Scientist: The target is an archaeal methyltransferase small domain-containing protein.

Target sequence: MKQITPIEIQEIKLFSDKQVYFPREDSLLLAKQVKVFPKSKTLDLGCGTGLIGLIGAKQNAIVLCADINPNALKLTEKNAIENQLKVEVRESDLFSNIKEKFDFIYFNPPYVIEEGKRKEWIDKALDGGKNGRKVIDEFIPKIKKHLTENGKCFFLQSNLNGIKETELKLEKQLLEFEIVGREKLFFEELIVFKVWKK

Starting minibinder: MEVKQLKPGVFEVTANGVTIIIEKNKKGEVVISVKFQTGKELILTAENFRELLAEAKETSDDPDELDFIDTGEELINEVENL

Predicted complex (target, then binder):
């Protein structure tokens, strides 16, 4: 039996799974923002391979890795063991199974179109999925209640996915924000927002 | 840059790891699927995509990016006229 050899990214050894998004330029840009304190409560929302959460665990944070995909949770546990790092995993659709507050929240929103639903999106003329904002628009109203008083949330977005709309929605939630990461790719710019309570 | 007609009225343009597909939906509306280098995807109306192309064209100094934009505009017009 042949086992897939792990790949090292930012000193974290990661196995892959065909059903789990493997870190790319977006994941790496968000990972650069992971600067947490020992014992800080840190959430890796939509954890995938667990890269973000494992970087936090290496900095001695108390880490929850959450994902809707059971394969991601299993893979995150495998990667945590491989790196001798401790995280909690939890199945959750965004915050559906999360009531805690965090000192740090990290989110790289998925733009995953479920098998069989691509044609549905195309045929509906983008009723609710315009610019890929469905997940971001569900996420933003839930940030504030899951932050500790001095907590910070970091999330990734493409400039093609409505930056001004995101800024307006953050303002409506009475959240402060700044852009702390940028990376130009062909035909897009990746942006990381840093968000906190006023 | 590579341009393919996947089937009558459906075009694919690929450049630098970015792929767009331009087609009509069953209502006759032109929609664009964009798959980025990261593997993430967006689905846009032609109107929204044209706005993005116009903005990108004004801010880009990359000839490959400008070619990609011009080709996208031409193919949207072609699909609209089918």

Colleague: All structures and binding outcomes here are computed predictions, not measurements.

Scientist: Binder F36 rests against target L160 and E188, and T45 against L126. Would you estimate that F36→V + T45→A strengthens, weakens or preserves binding?

Colleague: Weakens it greatly, by this estimate. No reliable pose emerges, so contacts cannot tell us which replacement is responsible.

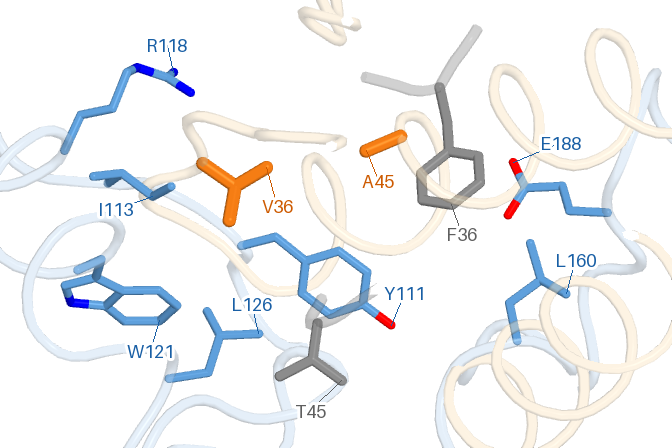
F36→V + T45→A overlaid on the parent's pose near target L126, L160 and E188, with old side chains gray, new ones orange and target residues blue. Here and below, any dashes link polar atoms that lie close in one sampled model; a bond that most other predictions lack is treated as absent in the text.

Scientist: Binder N48 has no steady contact. Should N48→R be considered a predicted gain-of-binding mutant?

Colleague: No, it is predicted to be neutral. Arginine only grazes target N161 and G162, probably adding too little.

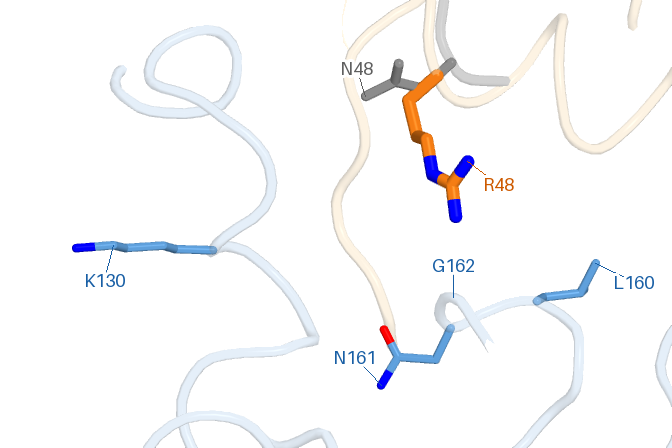
N48→R near target N161 and G162.

Scientist: Binder E29 lacks a stable partner, while F36 meets target L160 and E188. Is E29→Q + F36→H expected to bind less well than the parent?

Colleague: No, comparable binding is expected. Glutamine touches target L126 and histidine hydrogen-bonds to E188, perhaps offsetting its lost L160 contact.

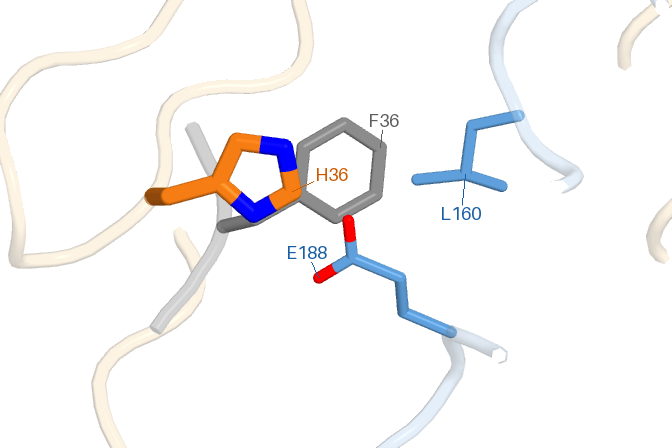
F36→H beside target L160 and E188.

Scientist: Binder A15 touches target F186, and A56 brushes F187. Identify the impact of A15→G + A56→Q.

Colleague: Predicted binding strength decreases. Glutamine lies against target F187, but glycine scarcely reaches F186, and binder E65 loses its salt bridge to target K184. Glycine may also loosen its strand.

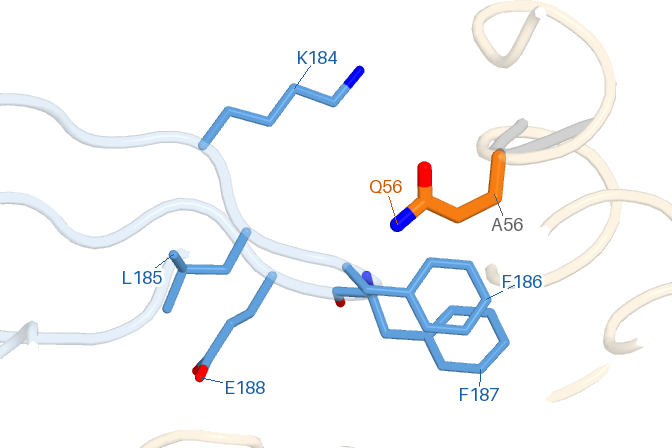
A56→Q near target K184 and F187, with the parent overlaid on the new pose.

Scientist: Binder L42 contacts target Y111 and L160; I43 contacts I113, W121 and I122. Quick check on L42→Y + I43→L: gain, loss, or wash?

Colleague: A predicted wash. Both keep those partners, and tyrosine hydrogen-bonds to target E188, but hydrogen bonds lost by binder Q37 and T38 may cancel that.

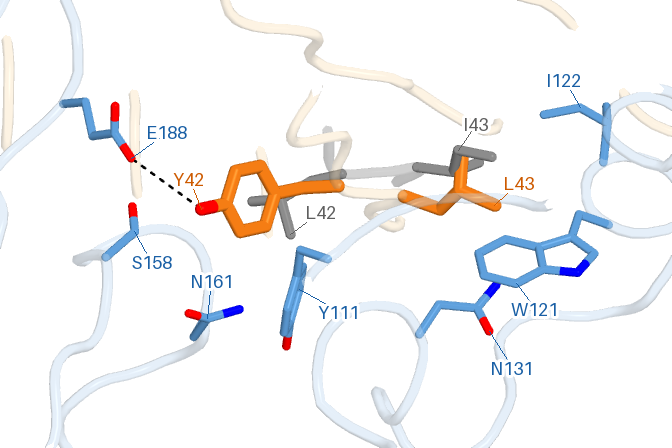
L42→Y + I43→L among target Y111, W121, I122 and E188.

Scientist: Binder loop residue T45 leans on target L126. What is your estimate for T45→S?

Colleague: Binding is preserved, by this estimate. Serine still meets L126, suggesting threonine's methyl is dispensable.

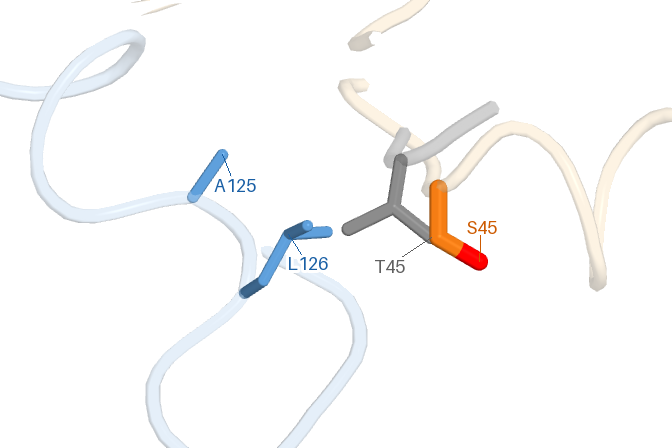
T45→S beside target A125 and L126.

Scientist: Binder Q37 hydrogen-bonds to target R24 and F186. Binder K40 forms a salt bridge with target D26, hydrogen-bonds to N108 and P109, and touches Y111. Is Q37→S + K40→P expected to gain binding?

Colleague: No, it is predicted to lose binding. Serine has no lasting contact and proline keeps only Y111. Losing that polar network probably hurts, and proline may distort the strand.

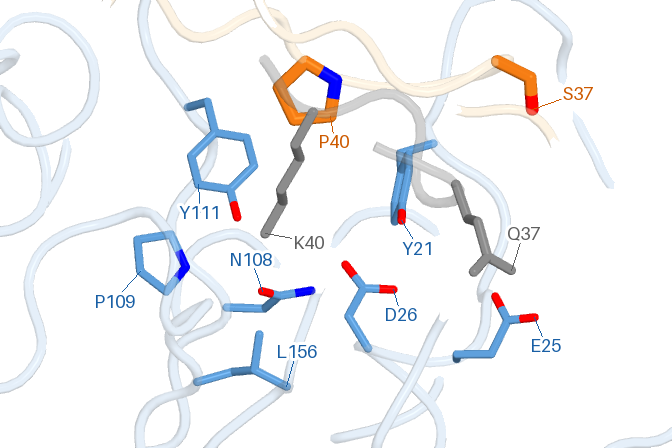
Q37→S + K40→P near target D26, N108, P109 and Y111.

Scientist: Binder A15 and E65 both touch target F186; E65 also pairs with K184 and hydrogen-bonds to the F187 backbone. Is weaker binding expected from A15→E + E65→G?

Colleague: Yes, weaker binding is predicted, with no dependable pose to explain it. Glycine removes the salt-bridging carboxylate and might destabilize its helix.

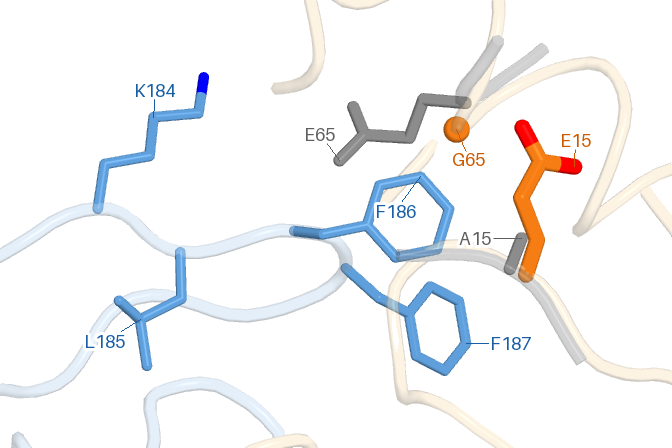
A15→E + E65→G near target K184, F186 and F187.

Scientist: Take binder E65 again, with those contacts, and the unengaged E29. What is the impact of E29→D + E65→S?

Colleague: Modelled binding strength decreases. Aspartate touches target L126 and serine hydrogen-bonds to the F186 backbone, apparently too little to replace the K184 salt bridge.

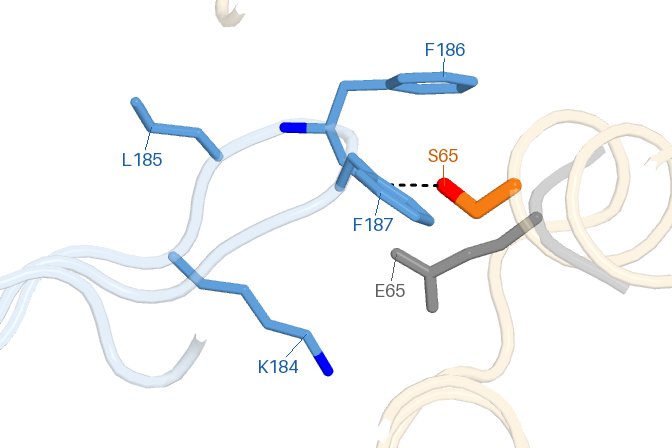
E65→S beside target K184 and F186.

Scientist: Binder I43 sits against target I113, W121 and I122. I43→L alone: gain, loss, or wash?

Colleague: A wash, as computed. Leucine keeps all three, so this greasy patch seems to accept either shape.

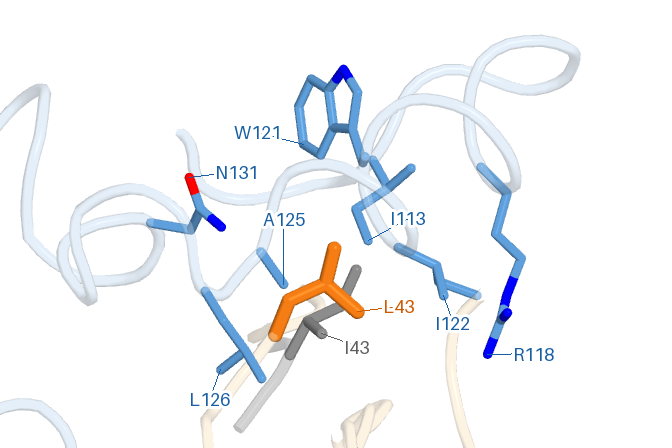
I43→L among target I113, W121 and I122.

Scientist: Binder F36 contacts target L160 and E188, and L42 contacts Y111 and L160. Does F36→T + L42→Q strengthen, weaken or preserve predicted binding?

Colleague: Strengthens, by this estimate, and this mutant replaces the starting design as parent. Threonine touches target E188; glutamine retains L160 and hydrogen-bonds to N161. Polar side chains may suit this partly polar surface, though neither replacement is tested alone.

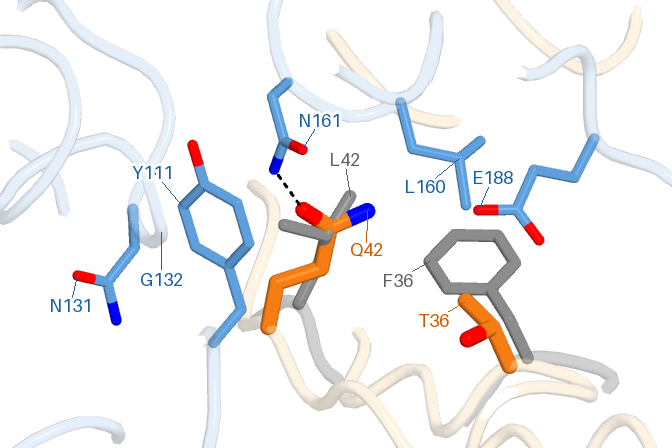
F36→T + L42→Q near target L160, N161 and E188.

Scientist: Binder I43 now contacts target I113 and I122, while E65 holds K184, F186 and F187. Is I43→D + E65→W a predicted gain-of-binding mutant?

Colleague: No, a large loss is predicted. Aspartate leaves the hydrophobic patch, merely skimming target G129 and K130. Tryptophan touches both phenylalanines but forms no salt bridge. Either could be costly.

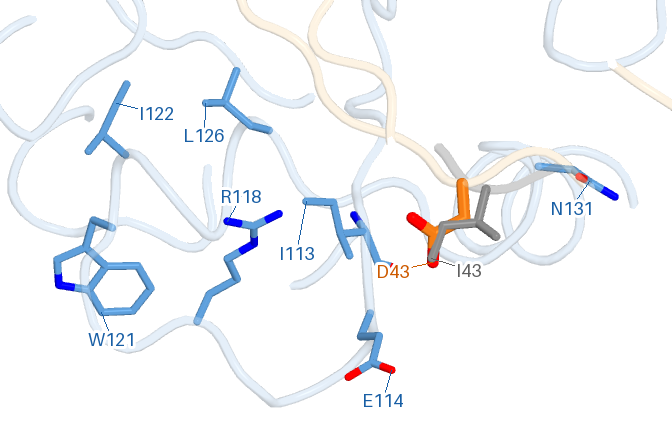
I43→D near target I113, W121 and I122.

Scientist: Binder K4 has no regular contact, and A15 touches target F186. Is K4→I + A15→Q predicted to bind less well?

Colleague: No, comparable binding is expected. Isoleucine stays unengaged, and glutamine keeps the F186 contact, which may be enough.

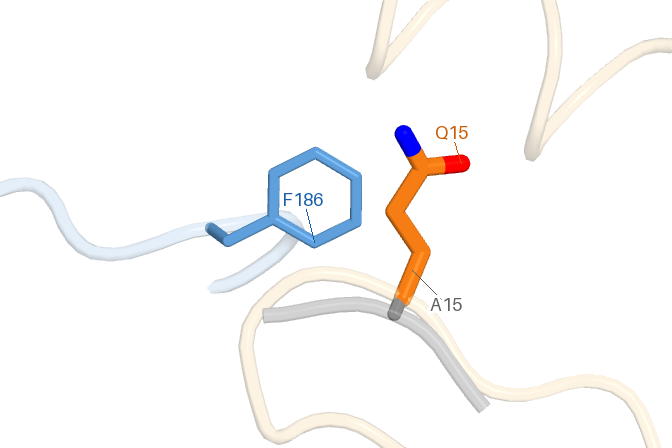
A15→Q beside target F186.

Scientist: Binder T45 touches target L126, and N48 still lacks a steady partner. Identify the impact of T45→S + N48→R.

Colleague: Predicted binding strength increases, making this the parent. Serine keeps L126 and hydrogen-bonds to target N131; arginine lies against N131 and bonds to the N159 backbone. Each is neutral alone in the starting design, so they may need each other or the replacements at 36 and 42.

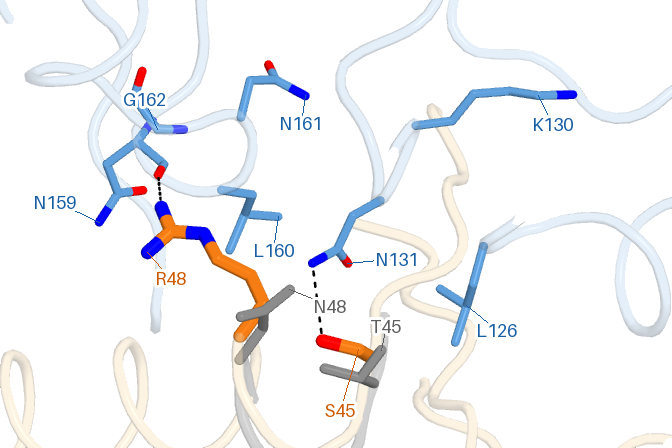
T45→S + N48→R near target L126, N131 and N159.

Scientist: Binder T38 contacts target Y21, R24 and D26. K40 bonds to target D26, N108 and P109 and touches Y21 and Y111. T38→H + K40→V: gain, loss, or wash?

Colleague: A predicted loss. Histidine keeps R24 and hydrogen-bonds to target E188, but valine retains only Y111. As with proline, losing lysine's charged tip is a plausible cause.

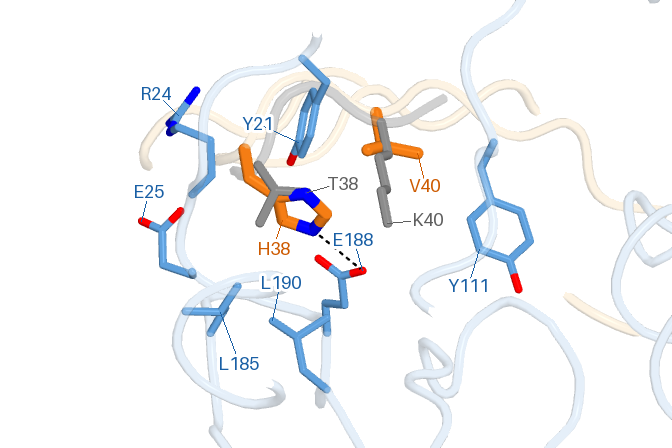
T38→H + K40→V near target Y21, R24, Y111 and E188.

Scientist: Binder N25 hydrogen-bonds to the backbone of target I122 and touches D123; A56 meets F187. Your estimate for N25→R + A56→F?

Colleague: Binding is preserved, by this estimate. Phenylalanine spans target K184, F187 and E188, while arginine keeps only packing against I122. Gains and losses may balance.

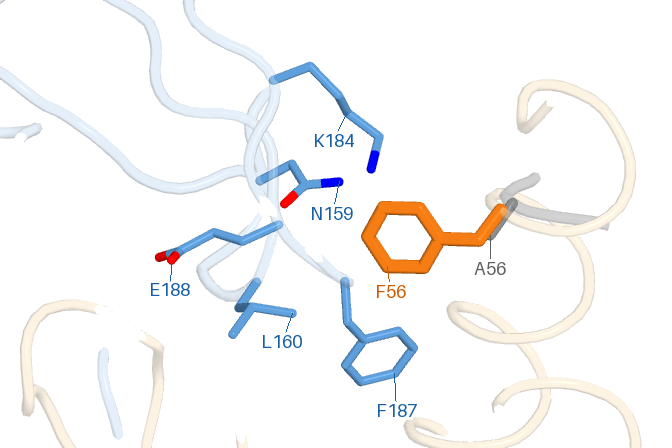
A56→F near target K184, F187 and E188.

Scientist: Binder K57, in the first helix, makes no persistent contact. Is K57→R expected to gain binding?

Colleague: No, predicted binding is about the same. Arginine keeps the charge and likewise finds no partner.

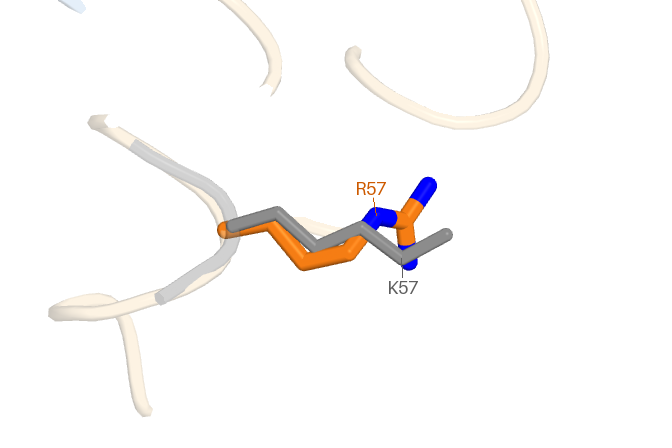
K57→R, with no target residue close enough to draw.

Scientist: Binder E73, in the second helix, also lacks steady contact. Is weaker binding expected from E73→V?

Colleague: No, better binding is predicted, and the replacement is kept. Valine does not engage the target either. Binder V18 and V34 gain contact with target F187 as L53 and A56 lose it, and binder T36 hydrogen-bonds to target E188. Repacking is possible, but the contacts give no direct explanation.

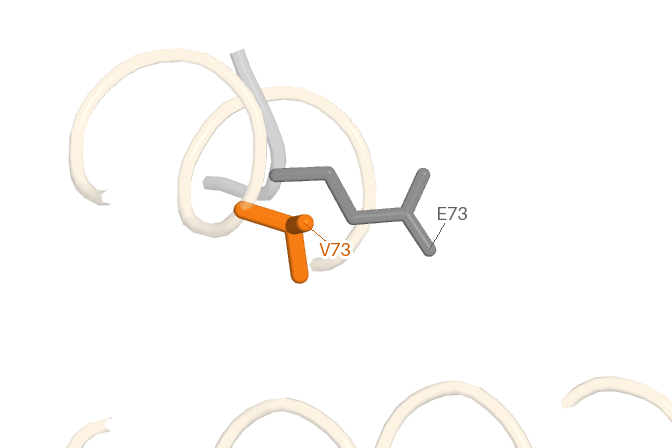
E73→V, with no target residue close enough to draw.

Scientist: Which design is best overall?

Colleague: The one carrying F36→T + L42→Q + T45→S + N48→R + E73→V, predicted to bind far better than the start, with a confidently modelled interface.

Final sequence: MEVKQLKPGVFEVTANGVTIIIEKNKKGEVVISVKTQTGKEQILSAERFRELLAEAKETSDDPDELDFIDTGVELINEVENL

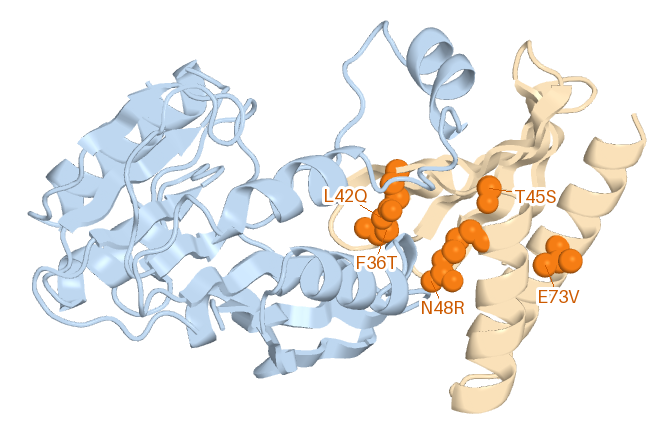
The final complex, with the target pale blue, the binder pale orange and changed side chains as orange spheres.

Scientist: What does this target want from a binder?

Colleague: The predictions favor two charged anchors: binder K40 reaching target D26, N108 and P109, and binder E65 pairing with target K184. They also favor isoleucine or leucine at binder 43 against target W121 and I122, and hydrophobic binder residues such as V18, F49, L52 and F68 around target F186 and F187.

Hydrogen-bonding side chains are favored in pairs on the binder: T36 with Q42, facing target E188 and N161, and S45 with R48, facing target N131 and N159. Valine is preferred to glutamate at binder 73, apparently indirectly.

The predictions discourage replacing K40 or E65, putting aspartate at 43 or glycine at 15, and combining V36 with A45. Those warnings all come from double mutants, so individual blame remains uncertain.